# Mutating a nanobody against a TusA-related sulfurtransferase

The target was a TusA-related sulfurtransferase from Alicyclobacillaceae, possibly one domain of a larger protein. The nanobody's site lay across its beta strands and neighboring loops.

Target sequence: MDIAEQLVVHRSDAVLSIDAREAIRKGFHPRHEILQMVDEAPVGTLCEIHTPHRPGPLISAIQGMGLNVVTMEVEPGHWRLRAMKM

Starting nanobody: EVQLVESGGGLVQPGGSLTLSCAASGFTSSDYIMAWYRQAPGKKRELVAGITVGDRTFYADSVKGRFTISRDNAKNSVYLQMNSLRAEDTAVYYCAAFDLFSKRRTPWDYWGQGTLVTVSS

Folding the sequences together gives this model.
């Protein structure tokens, strides 16, 4: 089963948007797939990741890539992470 | 009222240099990630260079070693020094401000109107 296929992904020249909410609610753990997409994104890409709960391990992993990660709860059941690929 | 105003574009020969300026008003630019993007005819907008709140800089591979981004907080302005210009650098150059820490629903707050750079012999 390809966990990446459970993610809703939108790519443009300046934005990578990954919505992992449904995949995580179904019990998938897409941290590796998300990190791979962020790593592969071109410099200057705004990476935005949506999760149903605060994703502490994912935040730590992105910080470990040397990126500043900002998180907020947009509404109940919807967390948003932002990082600029550098 | 927030504005970003680019200037300094023009016609230049290959191998030449230009300095682009971006004057910010209505906000403190040092609180934002400031970046230059460019768009050539028929192409999508692409990053050129950026500077973080902590003054870390980042560049597209195509401009590394030729372009330098800098910030003058006293003038609330950002600059792009472009050296060794090539025909492929021809584009409209846009200044942008991004607030990663905003609680607003949209992350890309402000863009300028653009300044044209043409590199041609």
């Amino acid at each position: 089963m390809d966990i990446a296929e459970q993610l809703v992904v939108h790519r443009s020249d300046a934005v990578l948007s990954i919505d992992a909410r449904e995949a995580i609610r179904k019990g998938f753990h897409p941290r590796h797939e998300i990190l791979q997409m962020v790593d592969e994104a071109p410099v200057g890409t705004l990476c935005e990741i949506h999760t149903p709960h605060r994703p502490g391990p994912l935040i730590s992993a992105i910080q470990g890539m040397g990126l500043n990660v900002v998180t907020m709860e947009v509404e109940p059941g919807h967390w948003r992470l932002r990082a600029m690929k550098m | 009222e927030v504005q970003l105003v680019e200037s300094g574009g023009g016609l230049v020969q290959p191998g030449g240099s230009l300095t682009l300026s971006c004057a910010a008003s209505g906000f403190t630019s040092s609180d934002y990630i400031m970046a230059w993007y460019r768009q050539a005819p028929g192409k999508k907008r692409e990053l050129v260079a950026g500077i973080t709140v902590g003054d870390r800089t980042f560049y597209a591979d195509s401009v590394k070693g030729r372009f330098t981004i800098s910030r003058d907080n006293a003038k609330n302005s950002v600059y792009l020094q472009m050296n060794s210009l090539r025909a492929e650098d021809t584009a409209v150059y846009y200044c942008a401000a991004f607030d990663l820490f905003s609680k607003r629903r949209t992350p890309w707050d402000y863009w300028g109107q653009g300044t044209l750079v043409t590199v041609s012999s």

All structures and binding outcomes here were computed, not measured. Numbering runs sequentially along each chain rather than following an antibody scheme.

At the start, the nanobody's CDR3 lay against target Val15, Leu46, Val70, Met72, Arg80, Arg82 and Met84. CDR1 also reached target Met84, CDR2 covered the area around target Met86, and the framework met target Val43 and Gly44. Each candidate was made from the best design so far, called the parent.

## W108I

With W108I, contact with the target was predicted to strengthen. In CDR3, isoleucine kept tryptophan's packing against target Val15 and Leu46 and added Arg82. Among other shifts, binder Asp99 gained a backbone hydrogen bond to target Arg82, and binder Phe98 reached target Ala14. Removing the bulky ring may have let the loop settle closer. This candidate became the parent.

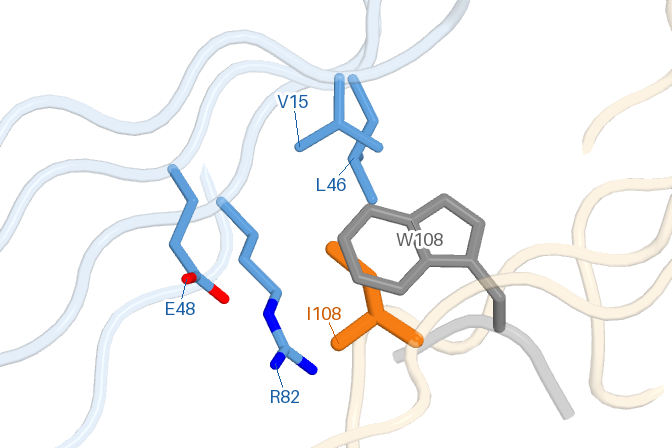
W108I beside target Val15, Leu46 and Arg82, with the old side chain gray, the new one orange and target residues blue. The close-ups each come from a single predicted structure, whose polar contacts are dashed; only those that persist from model to model count as bonds in the text.

## I33V, Y59N, F98H and F101V

This variant was modelled to bind far less tightly than the parent. The smaller valines only grazed target Met84 and Val70, where binder Ile33 and Phe101 had packed. Polar His98 kept target Met84 but lost Ala14 and Leu46, and binder Ile108 lost its packing too. Thinner hydrophobic coverage was a likely cause, though no single mutation could be blamed.

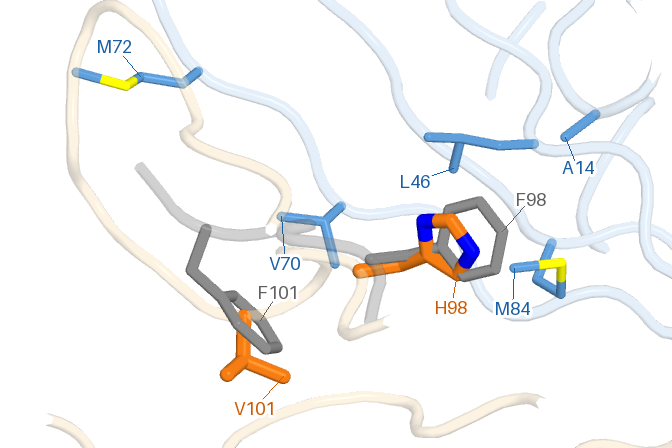
F98H and F101V with target Ala14, Leu46, Val70 and Met84.

## F98M, D99F, F101M and K103L

For the binder carrying these CDR3 mutations, predicted association was strongly disfavored relative to the parent. They replaced the rings lying on target Ala14, Leu46, Met84 and Val70, the aspartate beside target Arg82, and the lysine on target Met72. The nanobody could not be placed reliably, leaving its new contacts unknown.

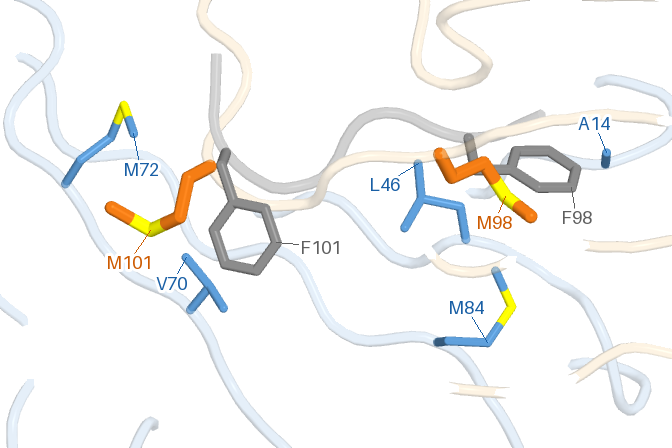
F98M and F101M with target Ala14, Leu46, Val70 and Met84.

## F58L, F98Y, F101Y and I108V

For computed binding, this combination was very harmful. In the parent, Phe58 of CDR2 rested on target Met84 and Met86. Leucine removed that ring, the tyrosines added hydroxyls to rings that had faced nonpolar surface, and valine shortened position 108. No trustworthy arrangement emerged to show which mattered.

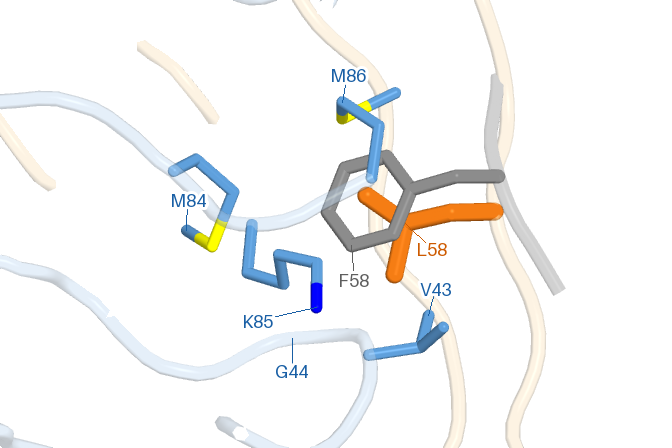
F58L with target Val43, Met84 and Met86.

## T28D, K103R, I108W and D109N

With these mutations, contact with the target was expected to weaken. The restored tryptophan packed against target Leu46 and Arg82 but not Val15, and binder Phe98 lost target Ala14. Contacts at the other mutated positions were unchanged. Together with the earlier W108I result, this suggested that the large ring fitted poorly.

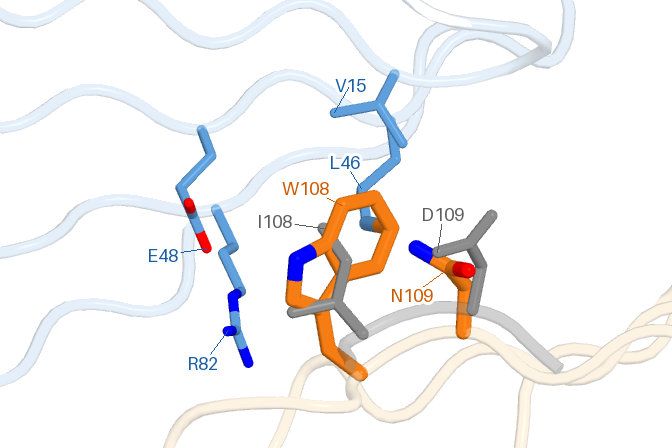
I108W and D109N with target Val15, Leu46 and Arg82.

## D109V

The D109V variant was predicted to bind far more tightly than the parent. The contacts did not explain why: both side chains at this CDR3 position merely brushed target Val15. Valine may suit that nonpolar neighbor or the loop's shape better. Asparagine had also removed the charge, but its accompanying mutations obscured any effect. D109V was carried forward alongside W108I.

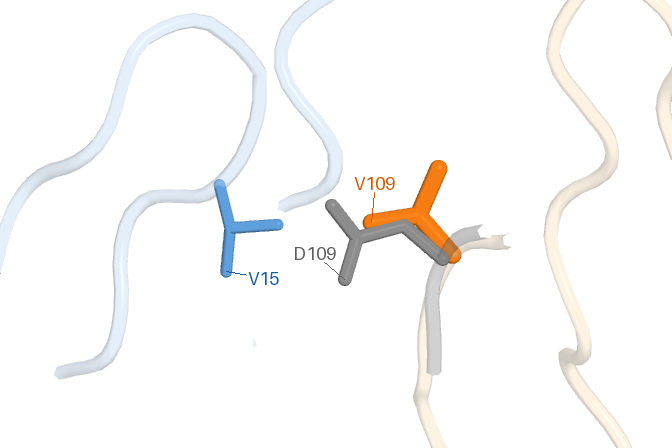
D109V beside target Val15.

## K103R

For the binder carrying K103R, modelled association was on par with the parent. Arginine kept lysine's packing against target Met72 and added hydrogen bonds to the backbone of target Glu73 and Val74. Such bonds may do little more than replace bonds to water. The parent was retained.

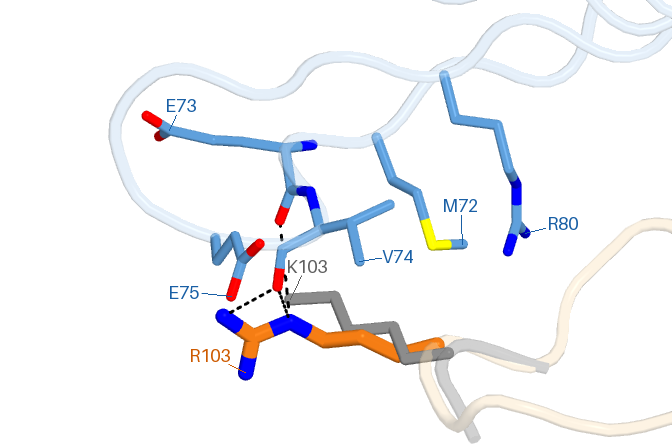
K103R with target Met72, Glu73 and Val74.

## T106G

For predicted binding, T106G was essentially inconsequential. Neither threonine nor glycine made lasting contact with the target from this CDR3 position, so the side chain appeared dispensable. The mutation was not kept.

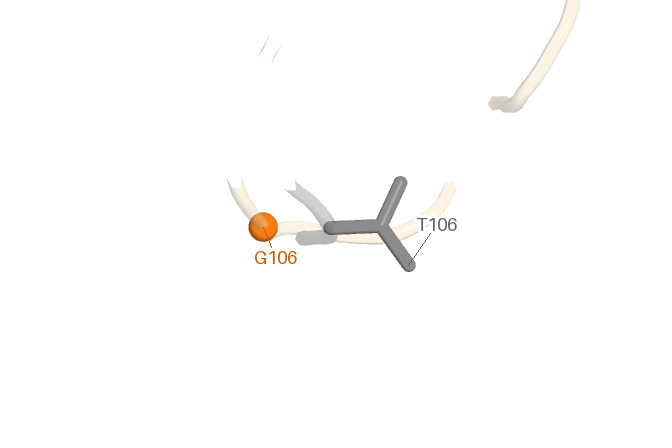
T106G, with no target residue near enough to draw.

## Y59M, L100Y, F101G and S102D

With this set, contact was predicted to weaken sharply. Binder Tyr100 kept target Val70 and hydrogen-bonded to the backbone of target Asn68, but gave up Leu46. Glycine removed the ring that binder Phe101 had laid on target Val70. Binder Asp102 lost serine's backbone bond to target Arg80, although its neighbors took over that role. The new polar contacts apparently could not replace the lost packing.

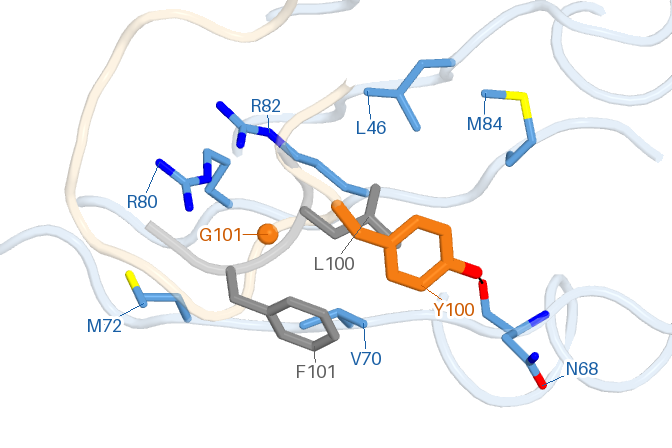
L100Y and F101G with target Leu46, Asn68, Val70 and Arg80.

## I33L, R56T, Y59L and D99R

This variant was computed to bind much less tightly than the parent. Binder position 33 let go of target Met84, position 56 of Gly66 and Met86, and position 99 of Arg82, while the whole nanobody shifted. Arginine at 99 may have been repelled by target Arg82, but its effect was not isolated.

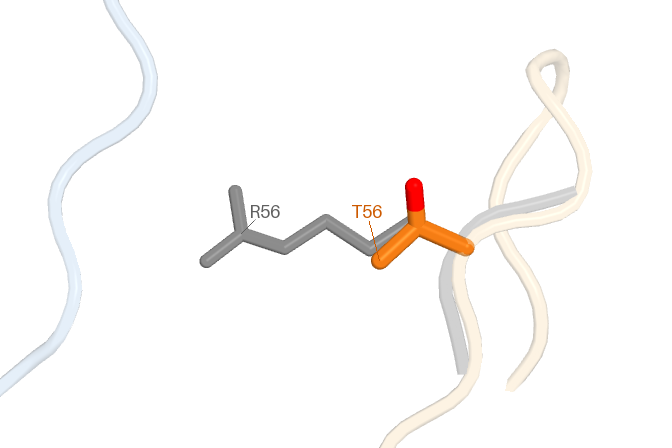
R56T, with the old binder overlaid on the new pose and no target residue near enough to draw.

## L100D

For the binder carrying L100D, predicted association was disfavored relative to the parent. Leucine had spanned target Leu46 and Val70, whereas aspartate leaned only on target Arg82. Approaching an opposite charge seemingly did not compensate for uncovering that hydrophobic patch.

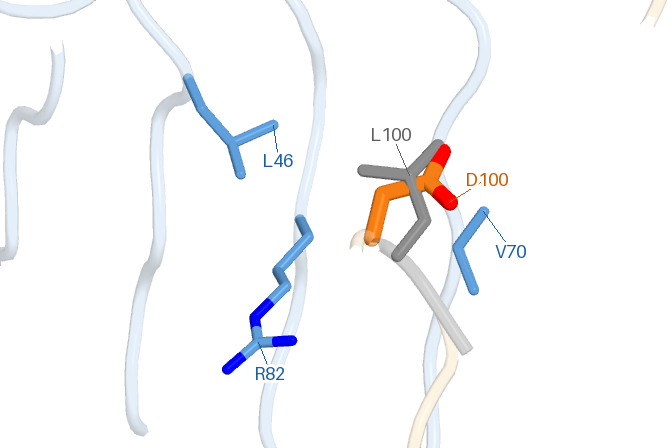
L100D with target Leu46, Val70 and Arg82.

## S29F, V53I, K103R and R104L

For modelled binding, these mutations were beneficial. Only binder Arg103 steadily touched the target, keeping Met72 and bonding to the Glu73 backbone, yet K103R alone had been neutral. Elsewhere, binder Asp99 gained a salt bridge with target Arg82, and binder Leu100 gained a backbone bond to target Arg80 while losing Leu46. The benefit may have come indirectly, through loop shape. All four mutations entered the parent.

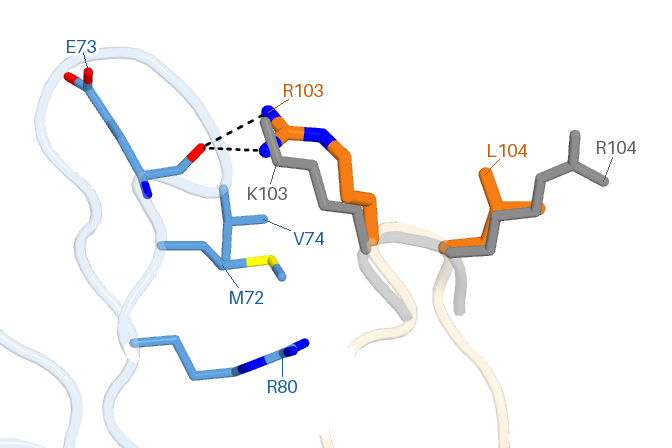
K103R and R104L with target Met72, Glu73, Val74 and Arg80.

## L100N

With L100N, contact was expected to weaken greatly. Asparagine lost leucine's packing against target Val70 and its backbone bond to target Arg80, and binder Arg103 lost its bond to target Glu73. As with aspartate, a polar group of similar size seemed a poor substitute on this greasy surface.

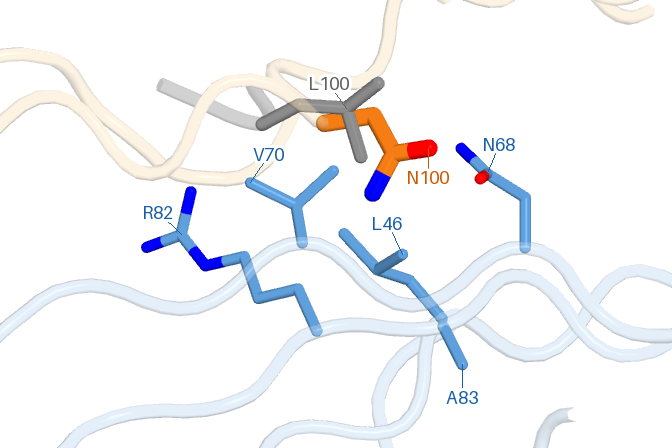
L100N with target Leu46, Val70 and Arg82.

## R56I, D99Q, R103L and I108Y

This variant was predicted to bind far less tightly than the parent. Binder Ile56 lost the hydrogen bond to target Gly66, Gln99 lost the salt bridge to target Arg82, and Leu103 left target Met72 and Glu73. A new bond from binder Tyr108 to target Glu48 apparently could not offset the combined losses.

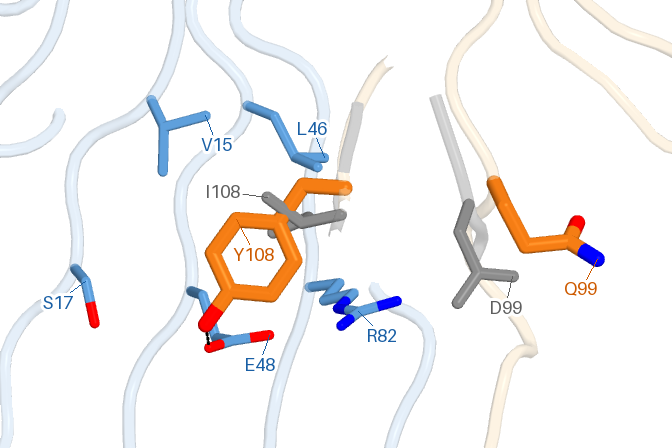
I108Y and D99Q with target Val15, Glu48 and Arg82.

## I108S

For the binder carrying I108S, computed association was about level with the parent, which stayed in place. Serine only skimmed target Val15, Leu46, Glu48 and Arg82, where isoleucine had packed, while binder Arg45 gained contact with target Asp13. This suggested that W108I had helped more by removing bulk than by adding packing.

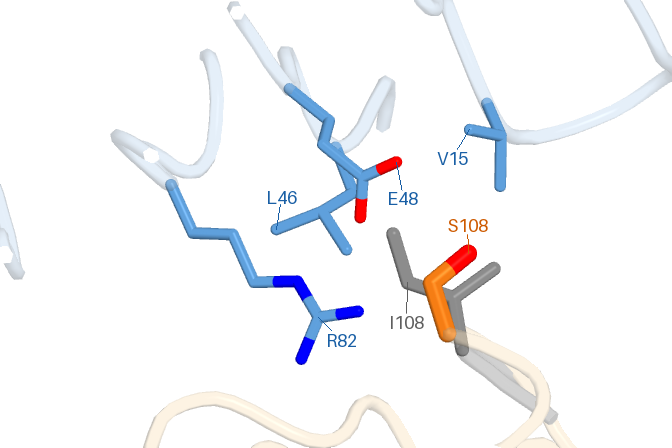
I108S with target Val15, Leu46, Glu48 and Arg82.

## R56K, T57S, D99L and L100V

For predicted binding, this set was very harmful. Binder Lys56 stayed on target Met86 but lost the bond to Gly66, and position 57 lost a glancing contact. Binder Leu99 kept its backbone bond to target Arg82 but could not form the salt bridge. Binder Val100 held target Val70 but lost Arg80. Packing largely survived, pointing to the missing polar contacts.

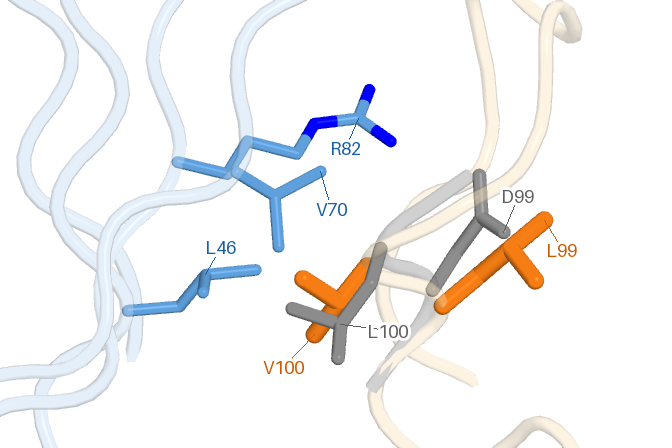
L100V and D99L with target Leu46, Val70 and Arg82.

## Y32F, G54D, F101Y and I108S

With these mutations, modelled contact weakened. Binder positions 32 and 54 stayed off the target, Tyr101 still lay on target Val70, and Ser108 loosened as it had harmlessly done alone. However, CDR3 lost its salt bridge to target Arg82 and the bonds from positions 100 and 103 to target Arg80 and Glu73, perhaps through a subtle loop movement.

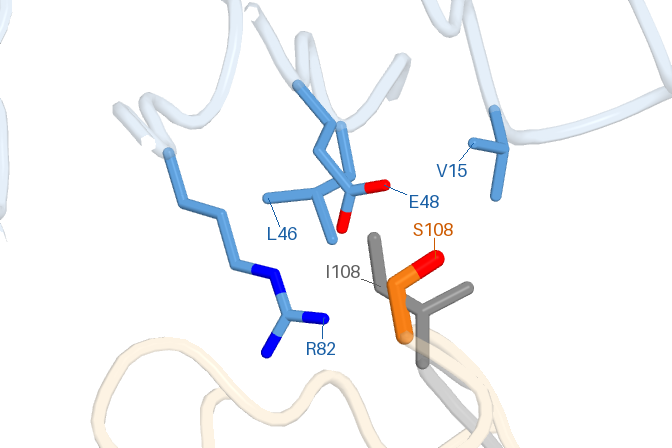
I108S beside target Val15, Leu46, Glu48 and Arg82.

## I108V

The I108V variant was predicted to bind about as tightly as the parent and was not adopted. Valine kept target Val15, Leu46 and Arg82 and lost only Glu48, again suggesting that this position tolerated smaller side chains.

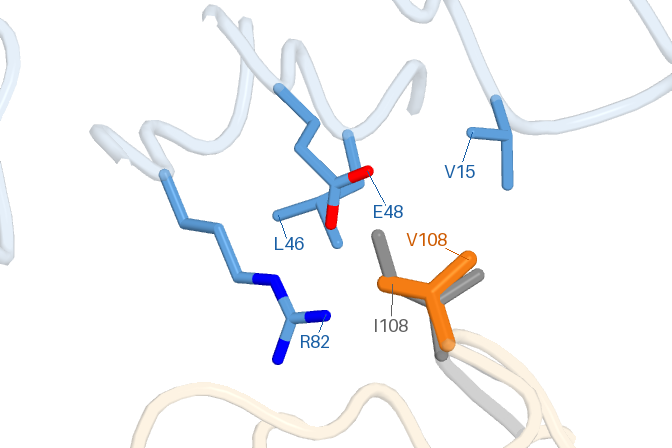
I108V with target Val15, Leu46, Glu48 and Arg82.

## The resulting design and what the target wants

The best design carried S29F, V53I, K103R, R104L, W108I and D109V. It was predicted to bind far better than the starting nanobody, with a confidently modelled interface.

Final sequence: EVQLVESGGGLVQPGGSLTLSCAASGFTFSDYIMAWYRQAPGKKRELVAGITIGDRTFYADSVKGRFTISRDNAKNSVYLQMNSLRAEDTAVYYCAAFDLFSRLRTPIVYWGQGTLVTVSS

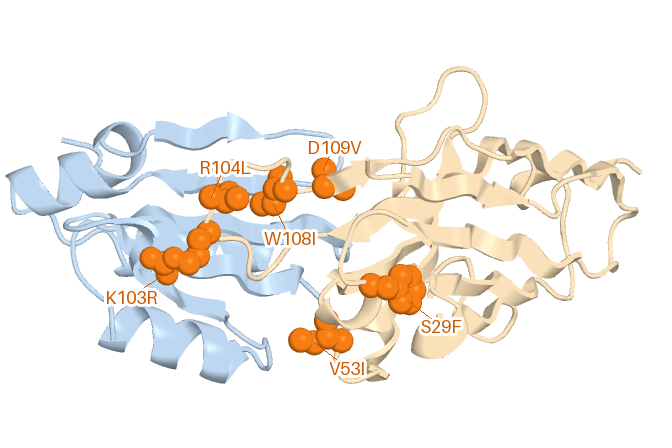
The final complex, with the target pale blue, the binder pale orange and mutated side chains as orange spheres.

The predictions favored hydrophobic cover over the target's strands: binder Phe98 on target Ala14, Leu46 and Met84, binder Leu100 and Phe101 on target Val70, and binder Ile33 and Phe58 around target Met84. The evidence was clearest for Leu100, where single polar replacements hurt. The others were changed only in groups.

Around that core, the favored designs kept binder Asp99 paired with target Arg82, binder Arg56 bonded to the backbone of target Gly66, and the CDR3 backbone bonded to target Arg80. The predictions also preferred a small or medium side chain at binder position 108 and, strongly, valine over aspartate at 109. Either lysine or arginine served at 103.

The binder changes to avoid, according to these predictions, were a bulky aromatic at 108, a polar residue at 100, and combinations that stripped the phenylalanine packing or the polar anchors at 56 and 99.